# Side-chain swaps in a nanobody against an actinomycete toxin

The nanobody covered a patch of β-strands and neighboring loops on its target, a toxin from Actinomycetes. The strands presented hydrophobic side chains alongside arginines, and the patch also took in an acidic, proline-containing loop and a polar stretch near the N-terminus. All structures and outcomes described here were predicted by computation, and none was measured.

Target sequence: MQVHESALKRGLDADEVIRMWKEGTEETMIDDDEPPRYMRLAFDSAGRPWELGALSFGNGARYLVIHAMPARRSVVAKMQRRLK

Starting nanobody: QVQLQESGGGLVQPGGSLRLSCAASGFTSNTWAMSWVRQAPGEGREWVSDIIWSSGSTFYADSVKGRFTIARDNVKNTLYLLMDSLKSDDTAVYYCARLTFKDGDDFTVEHHWGQGTQVTVSS

Predicted structure:
């Protein structure tokens, strides 16, 4: 698993992004192109929700995390509905 | 905008070697990865190899592992596929692909494909 610098531009460091990706939930396949893109919902050390986006290389043998942003309200709300 | 041109294909005997090249024209620094993908007659596209542009990490399909090597030249913006121990099953049109993003939008992925180069392995 690798982290591209574009995932760090909103204040997370690479080690934090690595941990968050490994612990992330609510995985969604964004597309099935080559390589496919996946999104995971994850939480930082302060408990704040983030959307992490990655390219999946070699059928999931390696992820490159290319994106991290504070989670959108719709994404968090969708997760909360699934926990009912 | 970005143009990809493959070259280096041809007719070889089983066990032979080829080096494919993919020259990128039209500059862009916003590349996630580059890939080789092949398509045999009457079949879908099959992923062959990837290289993550920032780190140089390489990945291979099991069918080519140990026989093919992906490599790059960052100065010339050129991607290579070194193919050794070629088999008849490797016969296909080989395409290079470049995955890019738009500035200011770090989750978009744009795929740019070349026109392909024919590799034929025949006894």
């Amino acid at each position: 698993m690798q982290v591209h610098e574009s995932a760090l531009k909103r204040g997370l460091d690479a080690d934090e992004v690595i941990r968050m990706w490994k612990e992330g939930t609510e995985e969604t396949m964004i597309d099935d192109d080559e390589p496919p893109r996946y999104m995971r919902l994850a939480f930082d050390s302060a408990g704040r929700p983030w959307e992490l986006g990655a390219l999946s290389f070699g059928n999931g043998a390696r992820y490159l995390v290319i994106h991290a942003m504070p989670a959108r309200r719709s994404v968090v709300a969708k997760m909360q509905r699934r926990l009912k | 905008q970005v143009q990809l041109q493959e070259s280096g294909g041809g007719l070889v005997q089983p066990g032979g070697s080829l080096r494919l090249s993919c020259a990128a024209s039209g500059f862009t620094s916003n590349t996630w990865a580059m890939s080789w993908v092949r398509q045999a007659p009457g079949e879908g596209r099959e992923w062959v190899s990837d290289i993550i542009w920032s780190s140089g990490s390489t990945f291979y399909a099991d069918s080519v592992k140990g026989r093919f090597t992906i490599a790059r030249d960052n100065v010339k913006n050129t991607l290579y596929l070194l193919m050794d121990s070629l088999k008849s099953d490797d016969t296909a049109v080989y395409y290079c692909a470049r995955l890019t993003f738009k500035d200011g939008d770090d989750f978009t992925v744009e795929h740019h494909w070349g026109q392909g180069t024919q590799v034929t392995v025949s006894s």

Residues are numbered sequentially along each chain, without an antibody numbering scheme.

## Mutant 1: T108N and H111I

Next to the starting design, the T108N/H111I mutant was predicted to bind worse. In the binder's CDR3, Thr108 had grazed target Arg37, while His111 had rested against target Asp33 and hydrogen-bonded to the Glu34 backbone. Isoleucine cannot make that bond, but the mutant could not be placed reliably, and neither swap could be blamed alone.

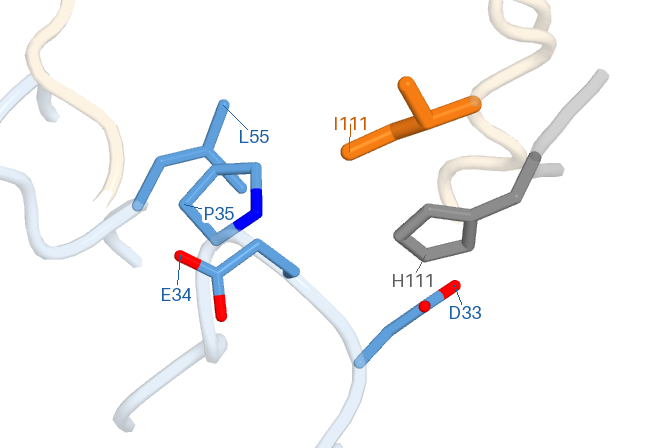
H111I is shown near target Asp33, Glu34 and Pro35, with the old side chain gray, the new one orange and target residues blue. Only one of the repeated predictions is pictured each time, with dashes for its possible hydrogen bonds; a bond that most other predictions lack is treated as absent in the text.

## Mutant 2: D50H, I52F and F59R

Set against the best design so far, the D50H/I52F/F59R mutant showed inferior predicted binding. All three original CDR2 residues had touched target Phe57, and binder Phe59 had also met target Arg62. Crowding or charge repulsion may have contributed, although no dependable complex emerged to show either.

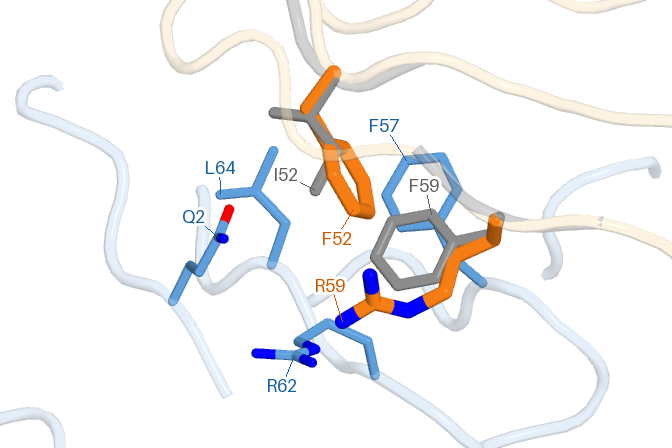
I52F and F59R are overlaid on the earlier pose beside target Phe57, Arg62 and Leu64.

## Mutant 3: I52L, S55M and F107L

The binder bearing I52L, S55M and F107L was expected to hold the target less well than the best design so far. Binder Ile52 had touched target Phe57, and binder Ser55 had hydrogen-bonded to target Gln2. Binder Phe107 had nestled among target Ile30, Arg37, Met39, Gly53, Ile66 and His67. The swaps removed both a hydroxyl and an aromatic ring, but the resulting contacts were uncertain.

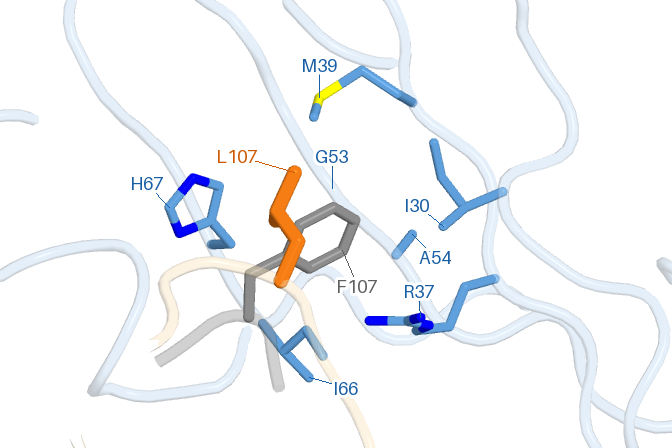
F107L is overlaid on the earlier pose among target Ile30, Arg37, Met39 and Ile66.

## Mutant 4: D50L and F59Y

With the best design so far as the baseline, D50L and F59Y lowered predicted affinity. Binder Asp50 and Phe59 had both leaned on target Phe57, with the aspartate close to the like charge of target Glu34. Removing that repulsion might have seemed helpful, and without a trustworthy pose the loss went unexplained.

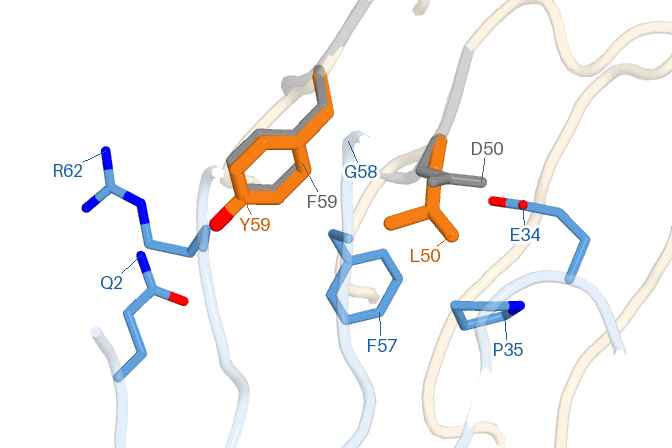
F59Y and D50L are overlaid on the earlier pose near target Glu34, Phe57 and Arg62.

## Mutant 5: L99N and H111R

The takeaway for L99N with H111R was that modelled binding deteriorated. Both binder positions had faced the target's acidic loop, Leu99 at Pro35 and His111 at Asp33 and Glu34. A positive charge suits such a loop in principle, but this pair yielded no reliable arrangement to interpret.

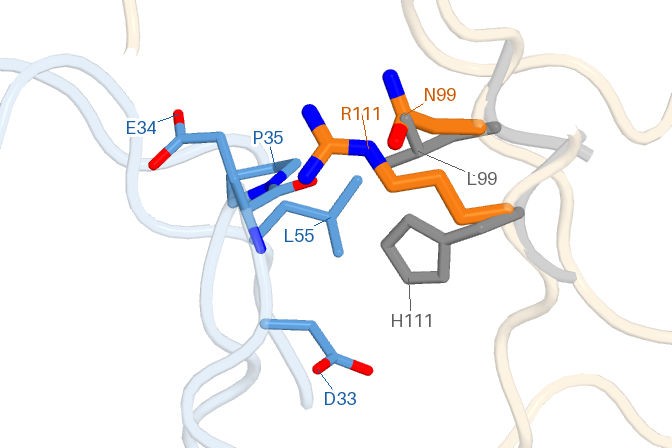
H111R and L99N are overlaid on the earlier pose beside target Asp33, Glu34 and Pro35.

## Mutant 6: I52V and S54T

When it came to I52V and S54T, predicted binding got worse. Binder Ile52 had lain against target Phe57, whereas binder Ser54 had only brushed target His4. The shorter valine may have covered the ring less well, though the mutant's placement was unresolved.

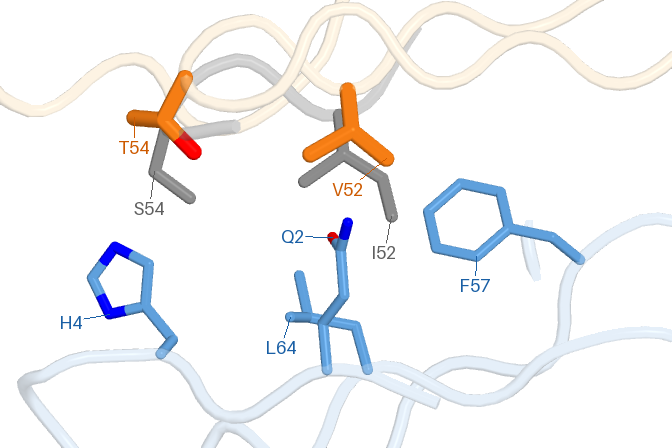
I52V and S54T are shown with target Gln2, His4, Phe57 and Leu64.

## Mutant 7: S54N and V109E

Next to the best design so far, the S54N/V109E mutant was computed to bind worse. Binder Ser54 had skimmed target His4, and binder Val109 had rested on target Arg37. Glutamate could in principle pair with that arginine, but no credible pose supported a salt bridge or explained the decline.

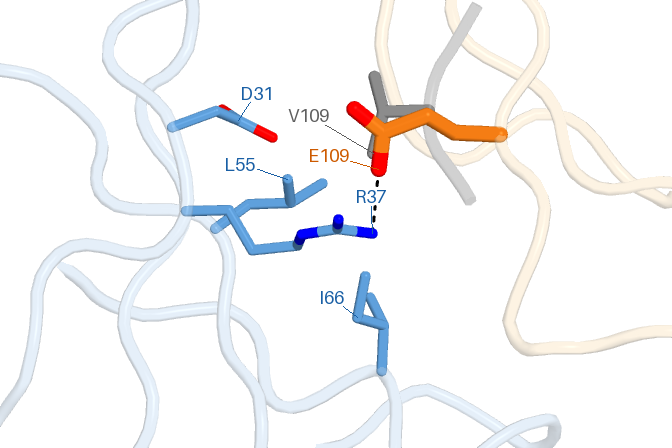
V109E is shown with target Asp31, Arg37, Leu55 and Ile66.

## Mutant 8: F59E, V109Q and H111Y

Set against the best design so far, the F59E/V109Q/H111Y mutant was about equal in predicted binding. The nanobody shifted on the target. Its Glu59 touched target Arg62 but lacked the former contact with Phe57, its Gln109 met target Leu55 instead of Arg37, and its Tyr111 lay against target Glu34, Pro35 and Phe57. Binder Trp32 traded target Leu55 and Ile66 for Gln2 and Leu64. Gains and losses apparently balanced, and the starting design was retained.

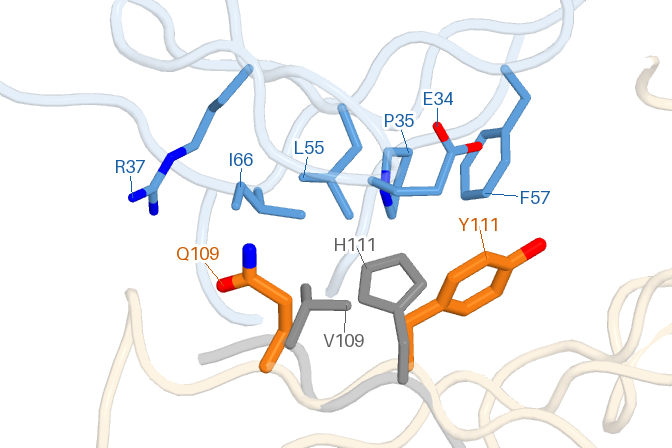
H111Y and V109Q are shown near target Glu34, Pro35, Leu55 and Phe57, with the old binder overlaid on the new pose.

## Mutant 9: A33G and H111T

The binder bearing A33G and H111T was predicted to stick less well than the best design so far. Glycine removed the CDR1 methyl group beside target Phe57, and threonine replaced the histidine that had reached the target's Glu34 backbone. Lost contact was a plausible cause, although the new geometry remained uncertain.

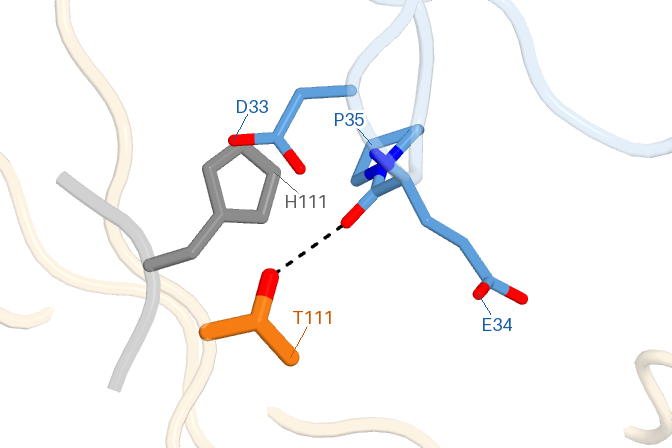
H111T is shown beside target Asp33, Glu34 and Pro35.

## Mutant 10: F59D and T108E

Relative to the best design so far, F59D and T108E lowered computed affinity. Binder Phe59 had contacted target Phe57 and Arg62, and binder Thr108 had lightly touched target Arg37. Both swaps put acids near arginines, yet no convincing complex formed, suggesting that nearby opposite charges were not enough.

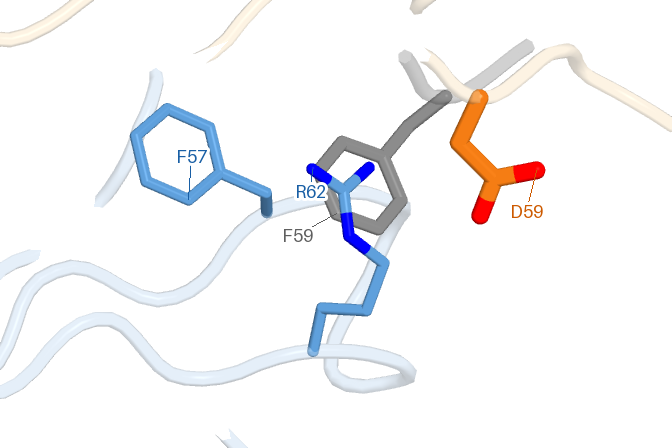
F59D is shown with target Phe57 and Arg62.

## Mutant 11: S54D, F59T and L99R

The takeaway for S54D, F59T and L99R was that predicted binding improved greatly. Binder Leu99 had simply touched target Pro35. Arg99 formed a salt bridge with target Asp31, hydrogen-bonded to the Pro35 backbone and lay along Asp33, Glu34, Pro35 and Leu55. Its long chain and positive tip appeared to suit this acidic region despite the nearby target Arg37.

In CDR2, Asp54 turned a glancing contact with target His4 into a hydrogen bond, while Thr59 stayed against target Phe57 and hydrogen-bonded to Arg62. Binder Trp32 gained hydrogen bonds to target His4 and Ser6, although binder Asp106 lost its salt bridge to target Arg10. No swap was tested alone, and all three were carried forward.

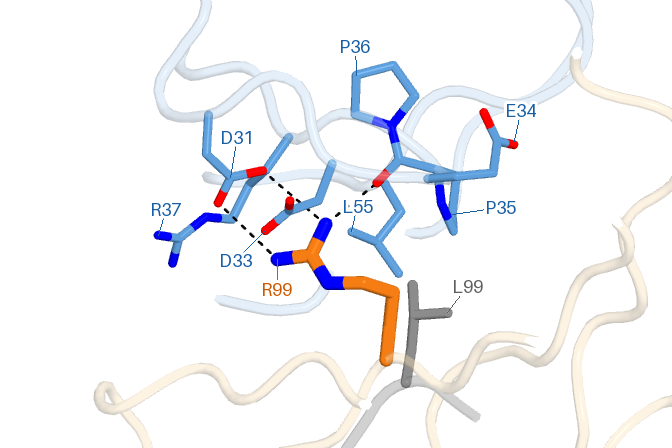
L99R is shown with target Asp31, Asp33, Glu34, Pro35 and Arg37.

## Mutant 12: W32L and H111I

When it came to W32L and H111I, modelled binding got better than that of mutant 11. In CDR1, Leu32 gave up tryptophan's hydrogen bonds but kept contact with target His4, Leu55 and Ile66. Binder Ile111 likewise stayed against target Asp33 and Glu34 without histidine's hydrogen bonds.

Elsewhere, binder Phe101 gained contact with target Ser6 and Ile66, perhaps because the smaller leucine left room. Binder Ser57 gained a hydrogen bond to target Arg62, while binder Asp54 lost its bond to target His4. Both swaps were carried forward. H111I had also appeared in mutant 1, so its presence in a poorer combination had not ruled it out.

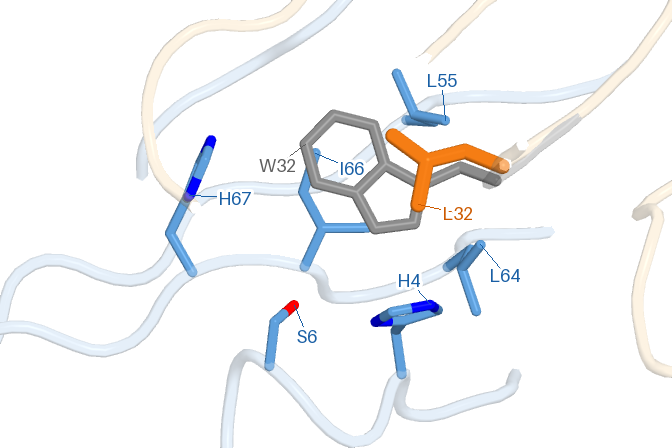
W32L is shown with target His4, Ser6, Leu55 and Ile66.

## Mutant 13: L32M, S57Y and D106Q

Next to the best design so far, now mutant 12, the L32M/S57Y/D106Q mutant was predicted to bind far worse. Binder Leu32 had met target His4, Leu55 and Ile66, and binder Ser57 had hydrogen-bonded to target Gln2 and Arg62. Binder Asp106 had formed a salt bridge with target Lys9, which neutral glutamine could not preserve. With no reliable pose, the cause stayed open.

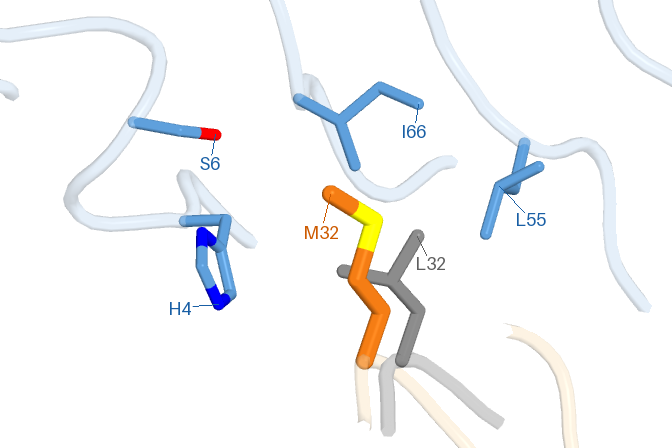
L32M is shown with target His4, Ser6, Leu55 and Ile66.

## Mutant 14: S57K and F107L

Set against the best design so far, the S57K/F107L mutant was essentially indistinguishable in predicted binding. Binder Lys57 touched target Gln2 and Arg62 without serine's hydrogen bonds and brought like charges together, while binder Ile52 gained contact with that arginine. Binder Leu107 lost a backbone hydrogen bond to target Arg37 but kept the bond to His67 and the contact with Met69. The aromatic ring thus seemed dispensable in this setting, but neither swap was kept.

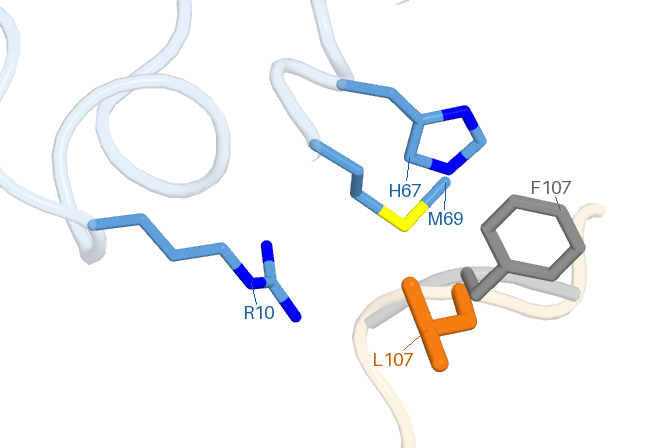
F107L is shown with target Arg10, His67 and Met69.

## Mutant 15: D54K, T58D and R99M

The binder bearing D54K, T58D and R99M was expected to hold the target less well than the best design so far. Binder Lys54 gained a salt bridge to target Glu5, and binder Asp58 preserved a backbone hydrogen bond to target Arg62. Binder Met99 touched target Pro35, Leu55 and Phe57 but lacked arginine's links to Asp31 and the Pro35 backbone, a loss that probably outweighed the gains.

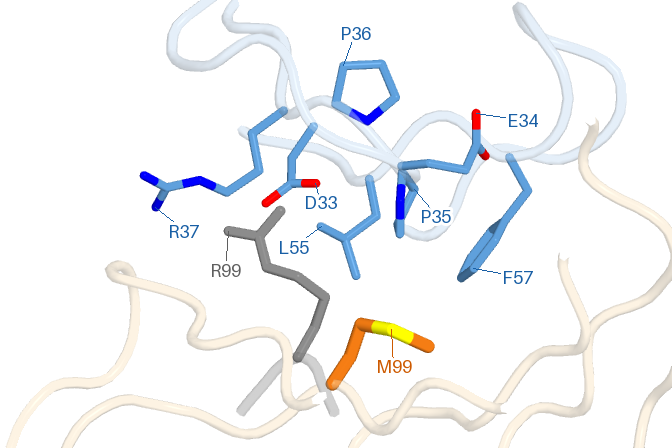
R99M is shown with target Asp33, Glu34, Pro35, Leu55 and Phe57.

## Mutant 16: A33G, T59F and R99L

With the best design so far as the baseline, A33G, T59F and R99L sharply lowered predicted affinity. In a shifted pose, binder Gly33 lost alanine's hold on target Pro35 and Phe57, and binder Phe59 met target Gln2 and Arg62 instead of Phe57. Binder Leu99 touched target Pro35 and Phe57 but could not pair with Asp31, and framework Trp47 lost its hydrogen bond to target Glu34. Poorer engagement of the acidic region was a likely cause.

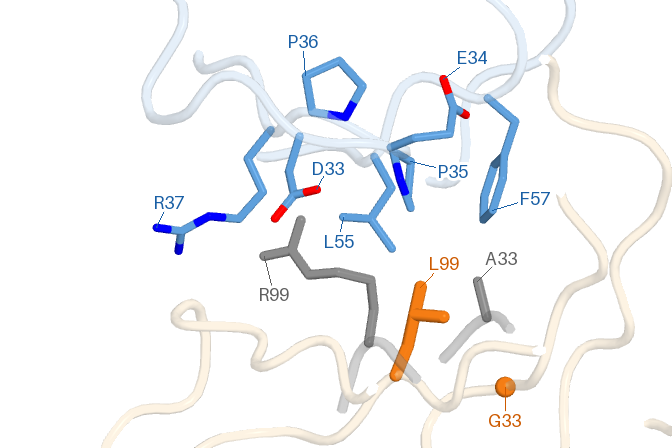
R99L and A33G are shown with target Glu34, Pro35, Leu55 and Phe57.

## Mutant 17: D54S and R99L

The takeaway for D54S with R99L was that computed binding deteriorated greatly. Binder position 54 only grazed target His4 with either side chain, whereas binder Leu99 again replaced arginine's polar links with nonpolar contact at target Pro35 and Phe57. Although two swaps were involved, this was the clearest suggestion that Arg99 mattered.

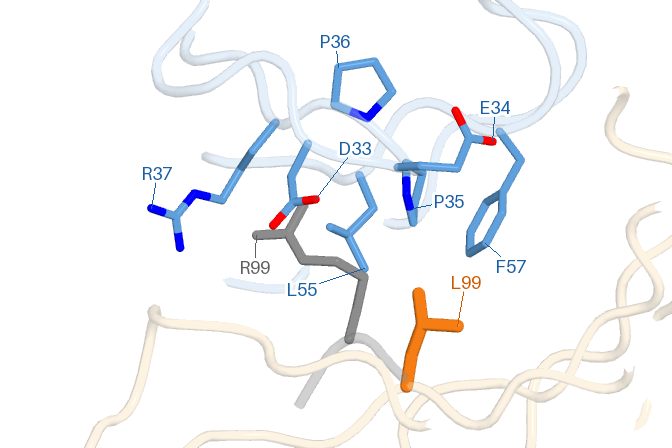
R99L is shown with target Asp33, Glu34, Pro35 and Phe57.

## Mutant 18: A33I, S57D and I111Y

When it came to A33I, S57D and I111Y, predicted binding got much worse. Binder Ile33 reached target Leu55 and Leu64 but left Pro35, and binder Tyr111 kept target Asp33 but lost Glu34. Binder Asp57 gained a salt bridge with target Arg62, yet binder Trp47 and Thr58 lost their hydrogen bonds to target Glu34 and Arg62, respectively. The added bulk may have disturbed the surrounding fit.

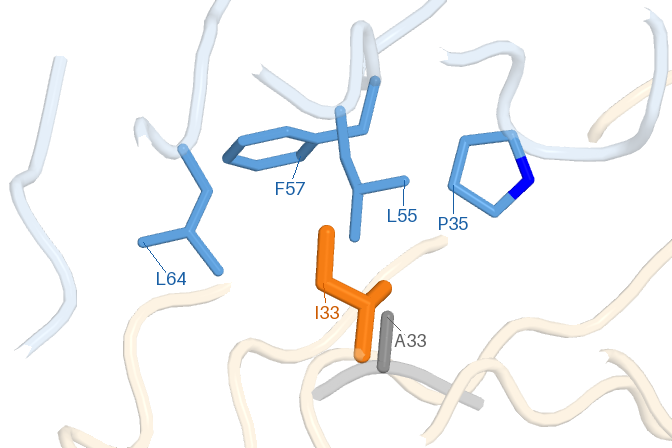
A33I is shown with target Pro35, Leu55, Phe57 and Leu64.

## What the target wants from a binder

Mutant 12 was the best design overall, carrying W32L, S54D, F59T, L99R and H111I. It was predicted to bind far better than the start, with moderate confidence in the modelled interface.

Final nanobody: QVQLQESGGGLVQPGGSLRLSCAASGFTSNTLAMSWVRQAPGEGREWVSDIIWDSGSTTYADSVKGRFTIARDNVKNTLYLLMDSLKSDDTAVYYCARRTFKDGDDFTVEIHWGQGTQVTVSS

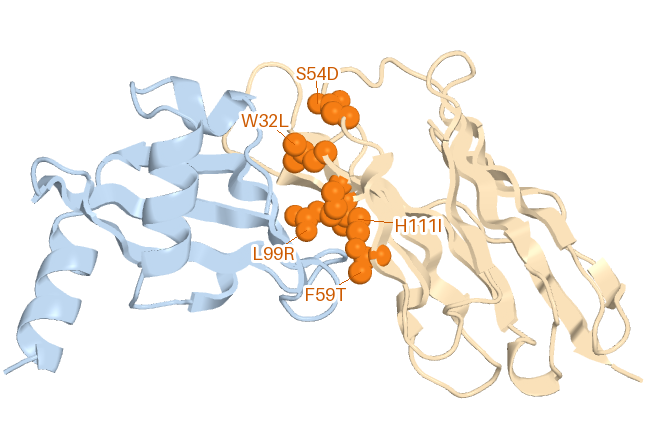
The whole final complex is shown with the target pale blue, the binder pale orange and the side chains that differ from the start as orange spheres.

The predictions favored arginine at binder position 99, reaching target Asp31 and the Pro35 backbone, with binder Trp47 and Ile111 lining the adjoining acidic loop. On the target's strands, they favored binder Leu32 and Phe101 over target Ile66, and the modestly sized binder residues Ala33, Ile52 and Thr59 around target Phe57. Polar contacts completed the interface: binder Ser55 and Ser57 bonded to target Gln2, and binder Asp106 paired with target Lys9. Binder position 107 supplied backbone hydrogen bonding and accepted leucine in one combination.

The predictions consistently disfavored replacing binder Arg99 with a nonpolar residue. They also disfavored every combination that shrank or enlarged binder Ala33 or altered Asp50 or Ile52, and new salt bridges did not rescue mutants that lost contacts in the acidic region. Because every mutant combined swaps, these preferences remain inferences about side chains acting together.